Design review: a nanobody against an Aspergillus cyanovirin-N domain-containing protein

The nanobody covers a surface made of a short helix near the target's N-terminus, the loop that follows it, two strand segments, and an arginine-bearing loop from much further along the chain. The target is a cyanovirin-N domain-containing protein from Aspergillus. All structures and outcomes here are predictions from a structural model, plausible but untested by experiment.

Target sequence: MSFQDSACNIYLDSDPGDTDRKTSLSATCNNDQGTGMTSQLKLDEALGNQDGRFSWDGQNFSNTARNVRLGMEQREPVLHAELKNESGEYTGSDTQLGEHVGNVDGQLRWNS

Starting nanobody: EVQLVESGGGLVQAGGSLRLSCVASGIISEDSSLAWYRQPPGNERDWVATIQGGRLFYADSVKGRFTVSRDNAKNTLYLQMNSLEPEDTATYYCWDQDENIWGQGTLVTVSS

In silico complex, binder last:
């Protein structure tokens, strides 16, 4: 169910219209007919910061993050950020998006 | 650094075929995301097709009629266009997503 196996043009998009910084994942995903569909997924809906580490049962990680970037390491989309821990210090954290994001008929969706 | 030059455009009757070429002046990686876009007269550029790492992606409007391919030995990206319709009239552009480099375009005119 990893989205990157059927998607191209994978990047992070910002939503500068919000009062807080938000991070969205964008991709062109093949649907079941083989047509490329542009789709976005708001990472802050399911991804948070727990003591300087990404937490997939959280939300709004962007509010306490900096240097957020996406790397494609061995064709695996890895989200990188420095996250503020409980001591107030920013520490590096990584998480693999492919384990948590899939492509359902051309749309980015959360995996369970 | 890398330059892209499109060719193969011209005037063709509806139902006809054309093959567009995009020649790169430097080496392009097999993992590069290479795309075709088109700009109809008086309109914005629209995505047409992408090839990345052997994966193929097509917009709905061209699926089944157009084929994107590449020849690594010639550093060349191709777009085979079959069953052309007047709505396919546009300037066609080649794009290297990784370098964010566009070609100058080649005009395709499809007459009824």
């Amino acid at each position: 169910m990893s989205f990157q196996d059927s998607a191209c043009n994978i990047y992070l998009d910002s939503d500068p219209g919000d009062t807080d910084r938000k991070t969205s994942l964008s991709a062109t995903c093949n649907n079941d007919q083989g047509t490329g569909m542009t789709s976005q997924l708001k990472l802050d809906e399911a991804l948070g910061n727990q003591d300087g580490r990404f937490s997939w049962d959280g939300q709004n990680f962007s509010n306490t993050a900096r240097n957020v970037r996406l790397g494609m390491e061995q064709r695996e989309p890895v989200l990188h950020a420095e996250l503020k821990n409980e001591s107030g210090e920013y520490t590096g954290s990584d998480t693999q998006l492919g384990e948590h994001v899939g492509n359902v008929d051309g749309q980015l969706r959360w995996n369970s | 650094e890398v330059q892209l030059v499109e060719s193969g455009g011209g005037l063709v009757q509806a139902g006809g075929s054309l093959r567009l070429s995009c020649v790169a002046s430097g080496i392009i990686s097999e993992d590069s995301s290479l795309a075709w876009y088109r700009q109809p007269p008086g309109n914005e550029r629209d995505w047409v097709a992408t090839i990345q790492g052997g994966r193929l992606f097509y917009a709905d409007s061209v699926k089944g009629r157009f084929t994107v391919s590449r020849d690594n030995a010639k550093n060349t990206l191709y777009l085979q266009m079959n069953s052309l319709e007047p709505e396919d009239t546009a300037t066609y552009y080649c794009w290297d997503q990784d370098e964010n480099i566009w070609g100058q375009g080649t005009l395709v005119t499809v007459s009824s």

Numbering runs sequentially along each chain and follows no antibody scheme. At the start, the binder's CDR2 lies across target residues Asp5 to Cys8, Asn30 and Gly36, with its framework resting on the strands. Binder Asp31 in CDR1 forms a salt bridge with target Arg75, and binder Gln97 in CDR3 hydrogen bonds to target Asn9. Every mutation is in the binder, and each variant is made from and compared with the running best, initially the starting design.

Variant 1 has isoleucine in place of Phe57, a CDR2 residue whose ring lies against target Ser6, Ala7, Cys8 and Asn30. Predicted affinity falls sharply, and the model finds no reliable binding position. In these surroundings, the smaller branched side chain probably cannot make up for the ring's broad contact.

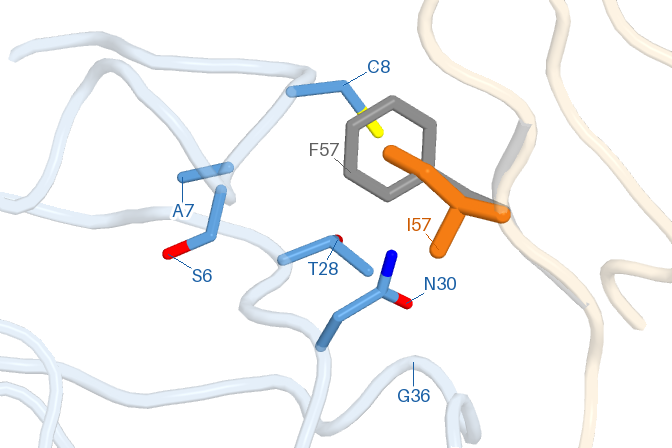
Isoleucine (orange) in place of Phe57 (gray), overlaid on the earlier pose, with target Ser6, Ala7, Cys8 and Asn30 among the residues in blue. Throughout, dashed lines are the polar contacts of just the one model drawn; the text goes by what most predictions agree on, which may be fewer bonds.

Variant 2 puts glutamine in place of Arg55, which hydrogen bonds from CDR2 to the backbone of target Asp5 and sits near target Arg75. Predicted affinity rises, making this the running best. Gln55 only grazes target Asp5 and Ser6, while binder Gln52 gains a hydrogen bond to the backbone of target Ala7 and contact with Cys8. Relief of repulsion between the two arginines is a likely reason.

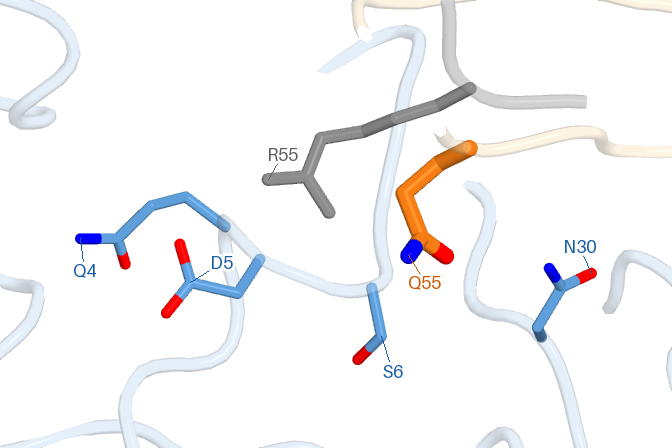
Glutamine in place of Arg55, with target Gln4, Asp5, Ser6 and Asn30.

Variant 3 has methionine in place of Gln52, the CDR2 residue now bonded to the backbone of target Ala7 and touching Cys8. Predicted affinity falls, so Gln52 stays. Methionine keeps the Cys8 contact but loses the hydrogen bond, apparently without compensation in this setting.

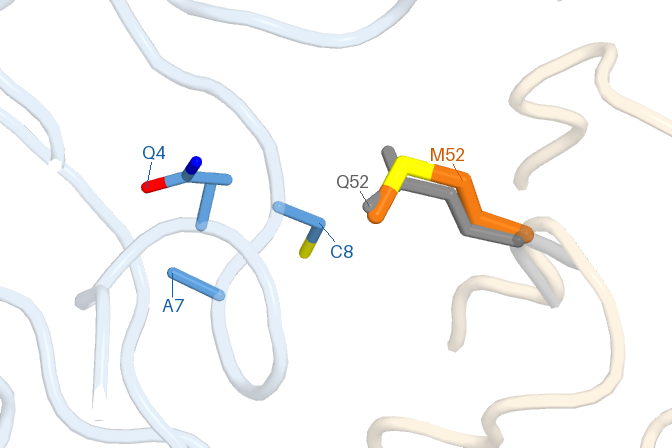
Methionine in place of Gln52, with target Gln4, Ala7 and Cys8.

Variant 4 combines tyrosine in place of Gln55, which grazes target Asp5 and Ser6, with glutamine in place of Phe57, which covers target Ser6 to Cys8 and Asn30. There is a large fall in predicted affinity, and the binder cannot be placed with confidence. Losing nonpolar surface at position 57 may be responsible, but the mutations cannot be separated.

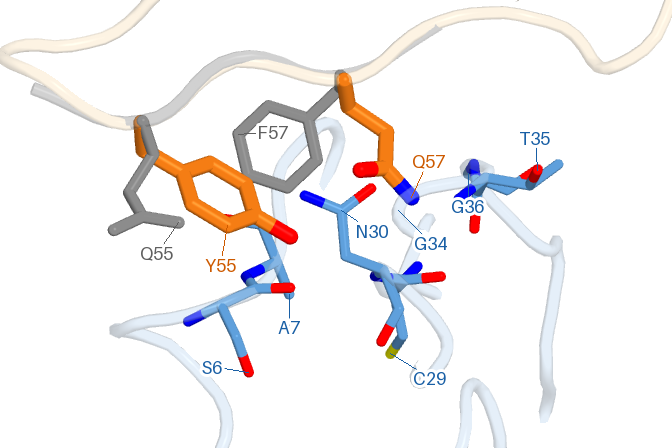
Tyrosine in place of Gln55 and glutamine in place of Phe57, overlaid on the earlier pose near target Ser6, Ala7 and Asn30.

Variant 5 places leucine against the same target loop and Asn30, in place of Phe57. Predicted affinity falls steeply, with no dependable docking. Hydrophobic character alone seems insufficient to replace the ring in this design.

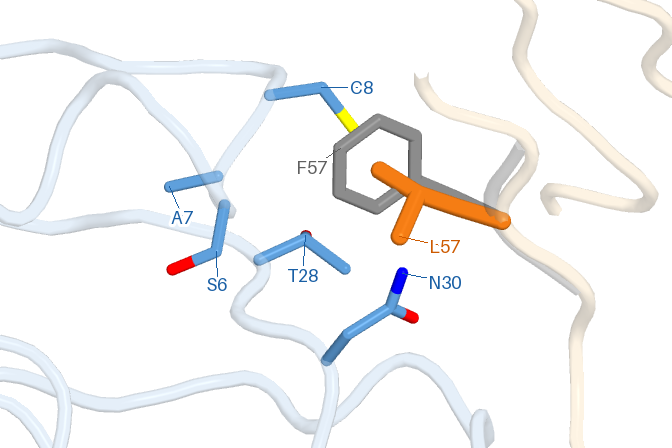
Leucine in place of Phe57, overlaid on the earlier pose near target Ser6 to Cys8, Thr28 and Asn30.

Variant 6 has valine in place of Phe57, over the target loop, and serine in place of Trp95, a CDR3 residue that brushes target Asn9. Predicted affinity falls far below that of the running best, and the binding position is uncertain. Both mutations remove bulk, and either could contribute.

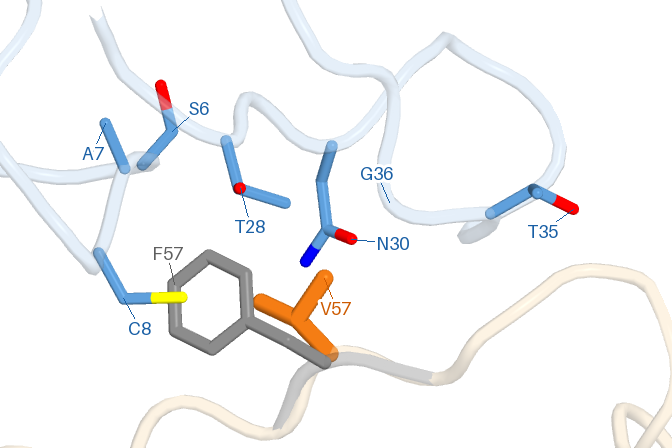
Valine in place of Phe57, overlaid on the earlier pose near target Ser6 to Cys8 and Asn30.

Variant 7 makes two CDR2 mutations: glycine in place of Thr50, which rests on target Cys8, and leucine in place of Tyr58, whose backbone hydrogen bonds to that of target Gly36. Predicted affinity falls sharply, and no convincing complex emerges. Glycine removes a contacting side chain and may loosen the binder's strand, though leucine could also be costly.

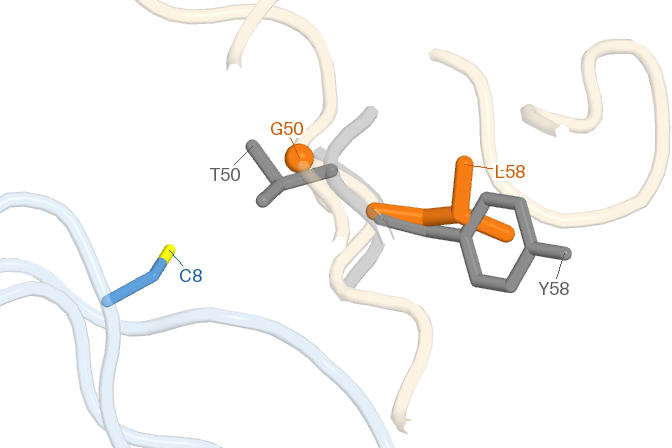
Glycine in place of Thr50 and leucine in place of Tyr58, with target Cys8.

Variant 8 has tyrosine in place of Phe57, the ring covering target Ser6, Ala7, Cys8 and Asn30. Predicted affinity holds about level, and the running best keeps phenylalanine. Tyrosine preserves those contacts and adds a hydrogen bond to the backbone of target Ala7, which may only repay the cost of taking its hydroxyl out of water.

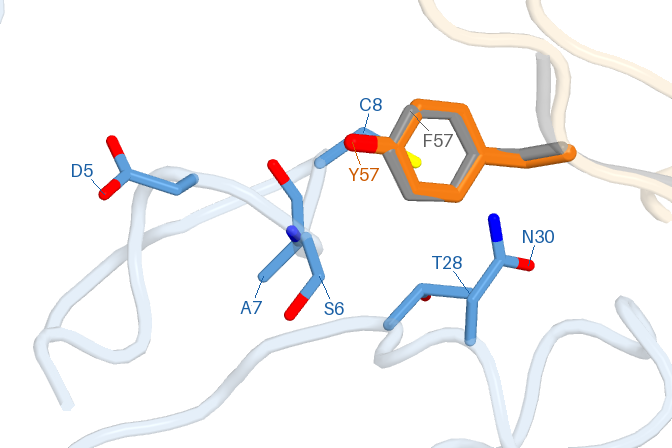
Tyrosine in place of Phe57, with target Asp5 to Cys8, Thr28 and Asn30.

Variant 9 puts arginine in place of Glu99, a CDR3 residue with no persistent target contact. Predicted affinity is essentially unchanged, and the mutation is not kept. Arginine also stays clear of the target, which probably explains why reversing the charge matters little.

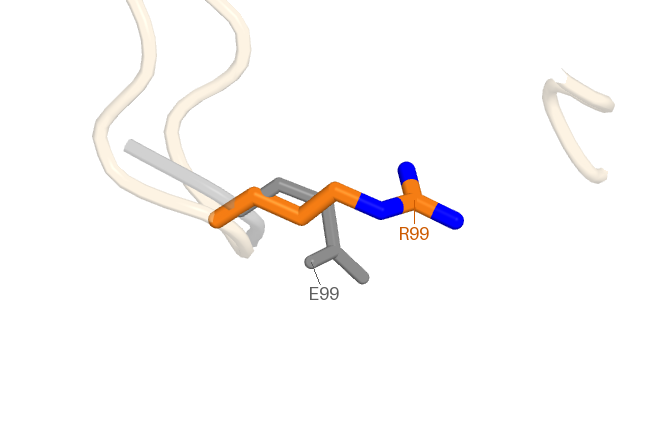
Arginine in place of Glu99, with no target residue close enough to show.

Variant 10 has serine in place of Tyr58, which pairs backbone to backbone with target Gly36. Predicted affinity falls. The pairing survives and binder Asp31 gains packing against target Arg75, so the contacts do not explain the loss.

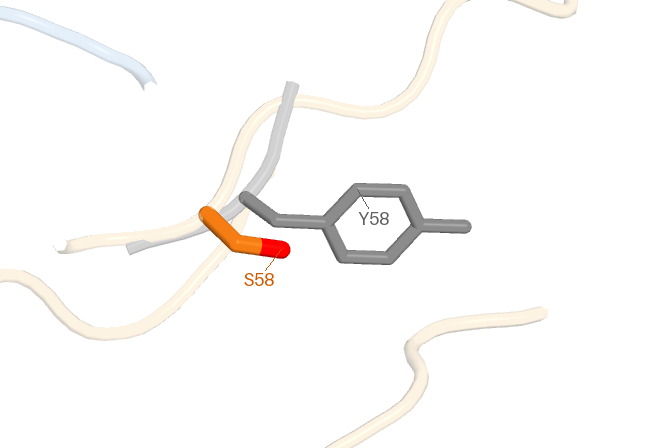
Serine in place of Tyr58, with no target residue near enough to draw.

Variant 11 tries asparagine in place of Tyr58, the backbone partner of target Gly36. The result is a fall in predicted affinity, although the hydrogen bond again persists. The tyrosine ring may help support the binder's own strand, a role that small polar side chains would fill poorly.

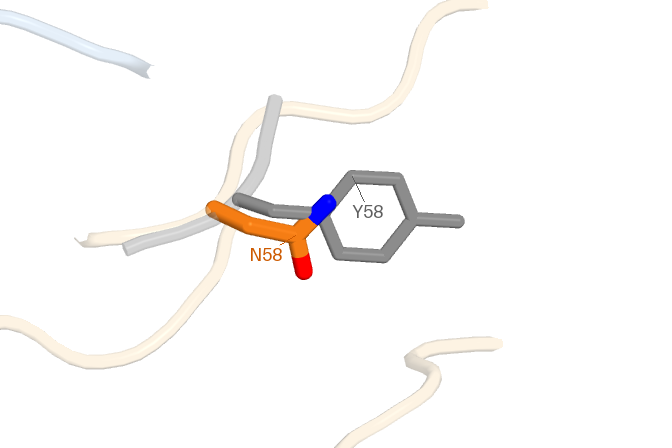
Asparagine in place of Tyr58, with no target residue in range.

Variant 12 pairs histidine in place of Phe57, over the target loop and Asn30, with arginine in place of Tyr58, beside target Gly36. Predicted affinity falls a long way, leaving no trustworthy pose. Making both neighbours more polar may disturb packing, but their separate effects are unknown.

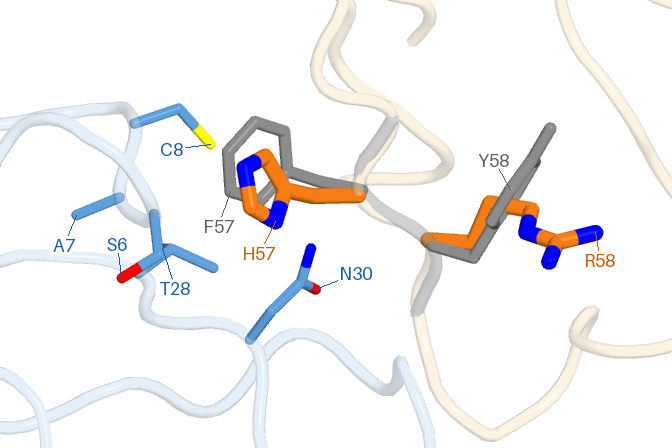
Histidine in place of Phe57 and arginine in place of Tyr58, overlaid on the earlier pose near target Ser6 to Cys8 and Asn30.

Variant 13 has tryptophan in place of Ser32, a CDR1 residue without lasting target contact, and isoleucine in place of Phe57, which covers target Ser6 to Cys8 and Asn30. Predicted affinity rises, and both mutations enter the running best. Trp32 lightly touches target Arg75, and Ile57 sits against target Ala7, Cys8 and Asn30. Binder Trp47 now reaches target Cys8, binder Gln55 settles on target Ser6, and binder Gln52 trades its Cys8 contact for a hydrogen bond to the backbone of target Gln4. Neighbours thus seem to share the surface that the ring covered. Variant 1 has the same isoleucine but lacks both Trp32 and Gln55, so context evidently matters, though tryptophan alone cannot be credited.

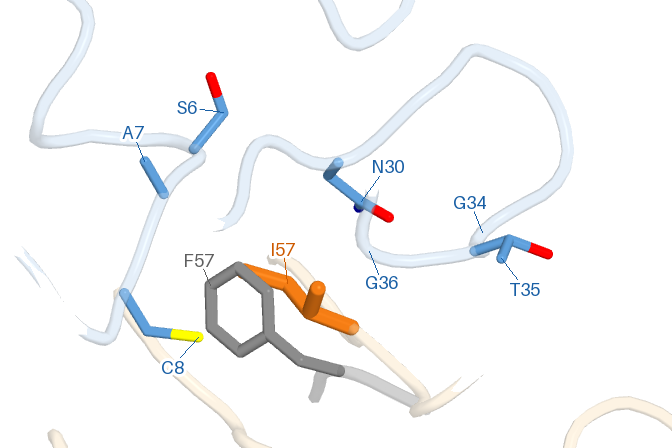
Isoleucine in place of Phe57, with target Ser6 to Cys8, Asn30 and Gly34 to Gly36.

Variant 14 puts glycine in place of Leu56, a CDR2 residue whose backbone hydrogen bonds to target Asn30. Predicted affinity falls heavily, and the model cannot settle on a placement. Glycine could make the same bond, so added flexibility or lost packing within the binder is the likelier cause.

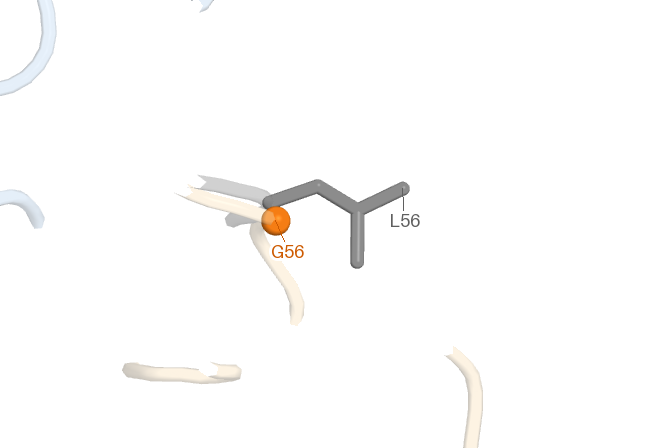
Glycine in place of Leu56, with no target residue close enough to show.

Variant 15 has methionine in place of Gln52, which now hydrogen bonds to the backbones of target Gln4 and Ala7. Predicted affinity rises, and Met52 joins the running best. It gives up both bonds and lies against target Ala7, whereas in variant 3 it lies against Cys8. The rearranged interface around binder Ile57 may offer a flexible nonpolar side chain a better fit.

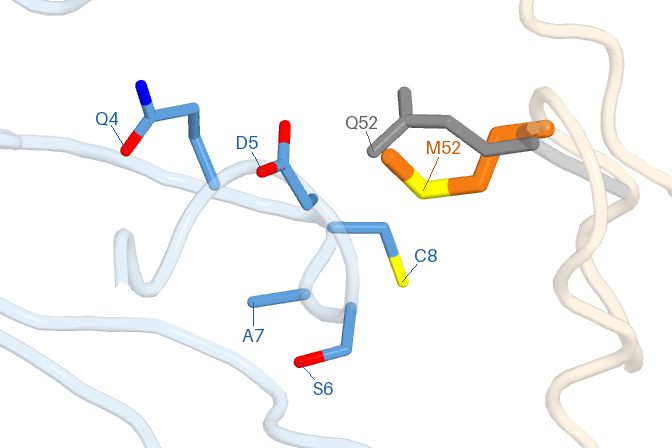
Methionine in place of Gln52, with target Gln4 to Cys8.

Variant 16 combines arginine in place of Tyr58, now paired with the backbones of target Gly34 and Gly36, and phenylalanine in place of Trp95, now without regular target contact. Predicted affinity falls. The pairing remains, and hydrogen bonds form from binder Gln55 to the backbone of target Asp5 and from binder Lys63 to target Thr35. However, binder Leu56 loses its bond to target Asn30, and Lys63 leaves target Gly34. These losses may outweigh the gains, and either mutation could be the cause.

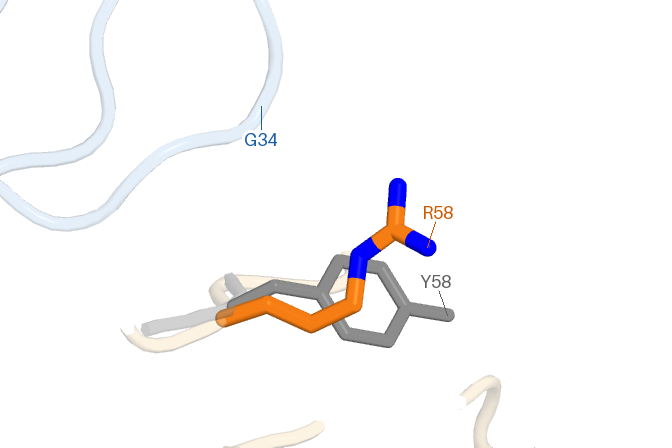
Arginine in place of Tyr58, with target Gly34.

Variant 17 has asparagine in place of Glu99, which lies off the interface in CDR3. Predicted affinity stays about the same, and Glu99 is retained. Asparagine makes no lasting contact either, consistent with a position that contributes little.

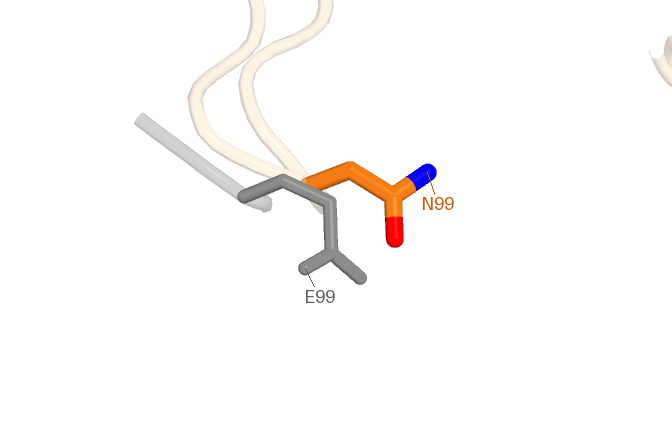
Asparagine in place of Glu99, with no target residue in range.

Variant 18 puts valine in place of Tyr58, the backbone partner of target Gly34 and Gly36. A fall in predicted affinity follows. The pairing holds, but binder Asp31 loses its salt bridge to target Arg75 and binder Lys63 loses contact with target Gly34. Removing the ring may shift how the binder sits.

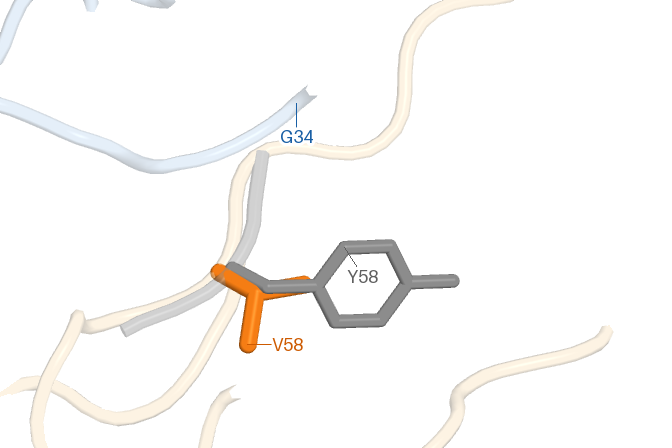
Valine in place of Tyr58, with target Gly34.

Variant 19 has phenylalanine in place of Ser29 in CDR1 and glutamate in place of Gly54 in CDR2, where neither original residue consistently touches the target. Predicted affinity rises, and both mutations are kept. Neither new side chain makes a stable contact, so contacts do not explain the gain. Altered loop shape or long-range attraction between the glutamate and target Arg75 is possible.

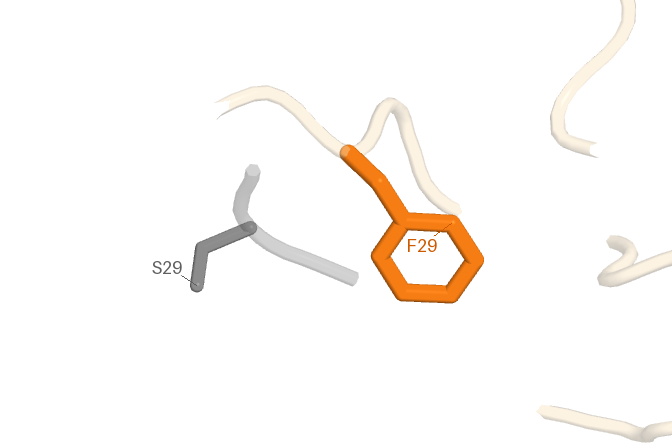
Phenylalanine in place of Ser29, with no target residue near enough to draw.

Variant 19 is the best design overall, with a confidently modelled interface and predicted affinity far above that of the start. It carries Phe29, Trp32, Met52, Glu54, Gln55 and Ile57.

Final nanobody: EVQLVESGGGLVQAGGSLRLSCVASGIIFEDWSLAWYRQPPGNERDWVATIMGEQLIYADSVKGRFTVSRDNAKNTLYLQMNSLEPEDTATYYCWDQDENIWGQGTLVTVSS

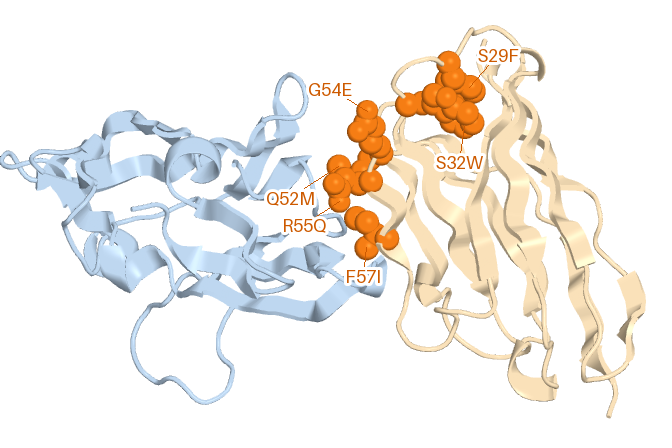
The whole final complex, with the target pale blue, the binder pale orange and side chains that differ from the start as orange spheres.

The predictions favor a binder that covers the target's Ser6 to Cys8 loop with a closely fitted, largely nonpolar surface, supplied here by Trp47, Thr50, Met52 and Ile57, with Gln55 at Ser6. Binder positions 52 and 57 depend on their surroundings. In the earlier designs, glutamine is preferred at 52, and only phenylalanine or tyrosine holds up among the residues tried at 57. Isoleucine works alongside Trp32 and Gln55, and methionine is then preferred at 52.

Along the target's strands, the models favor backbone hydrogen bonds from binder Leu56 to target Asn30 and from binder Tyr58 to target Gly34 and Gly36, flanked by framework Asp60 and Lys63. Near target Arg75 they favor acidic or neutral side chains: binder Asp31 and Asp98 both form salt bridges to it in the final complex, although neither is tested by mutation. The hydrogen bond from binder Tyr37 to target Asn9 is likewise untested, while binder position 99 appears indifferent to charge. The predictions argue against arginine at 55, glycine at 56, removing the ring at 57 without supporting changes, and replacing Tyr58, even when its backbone bonds survive.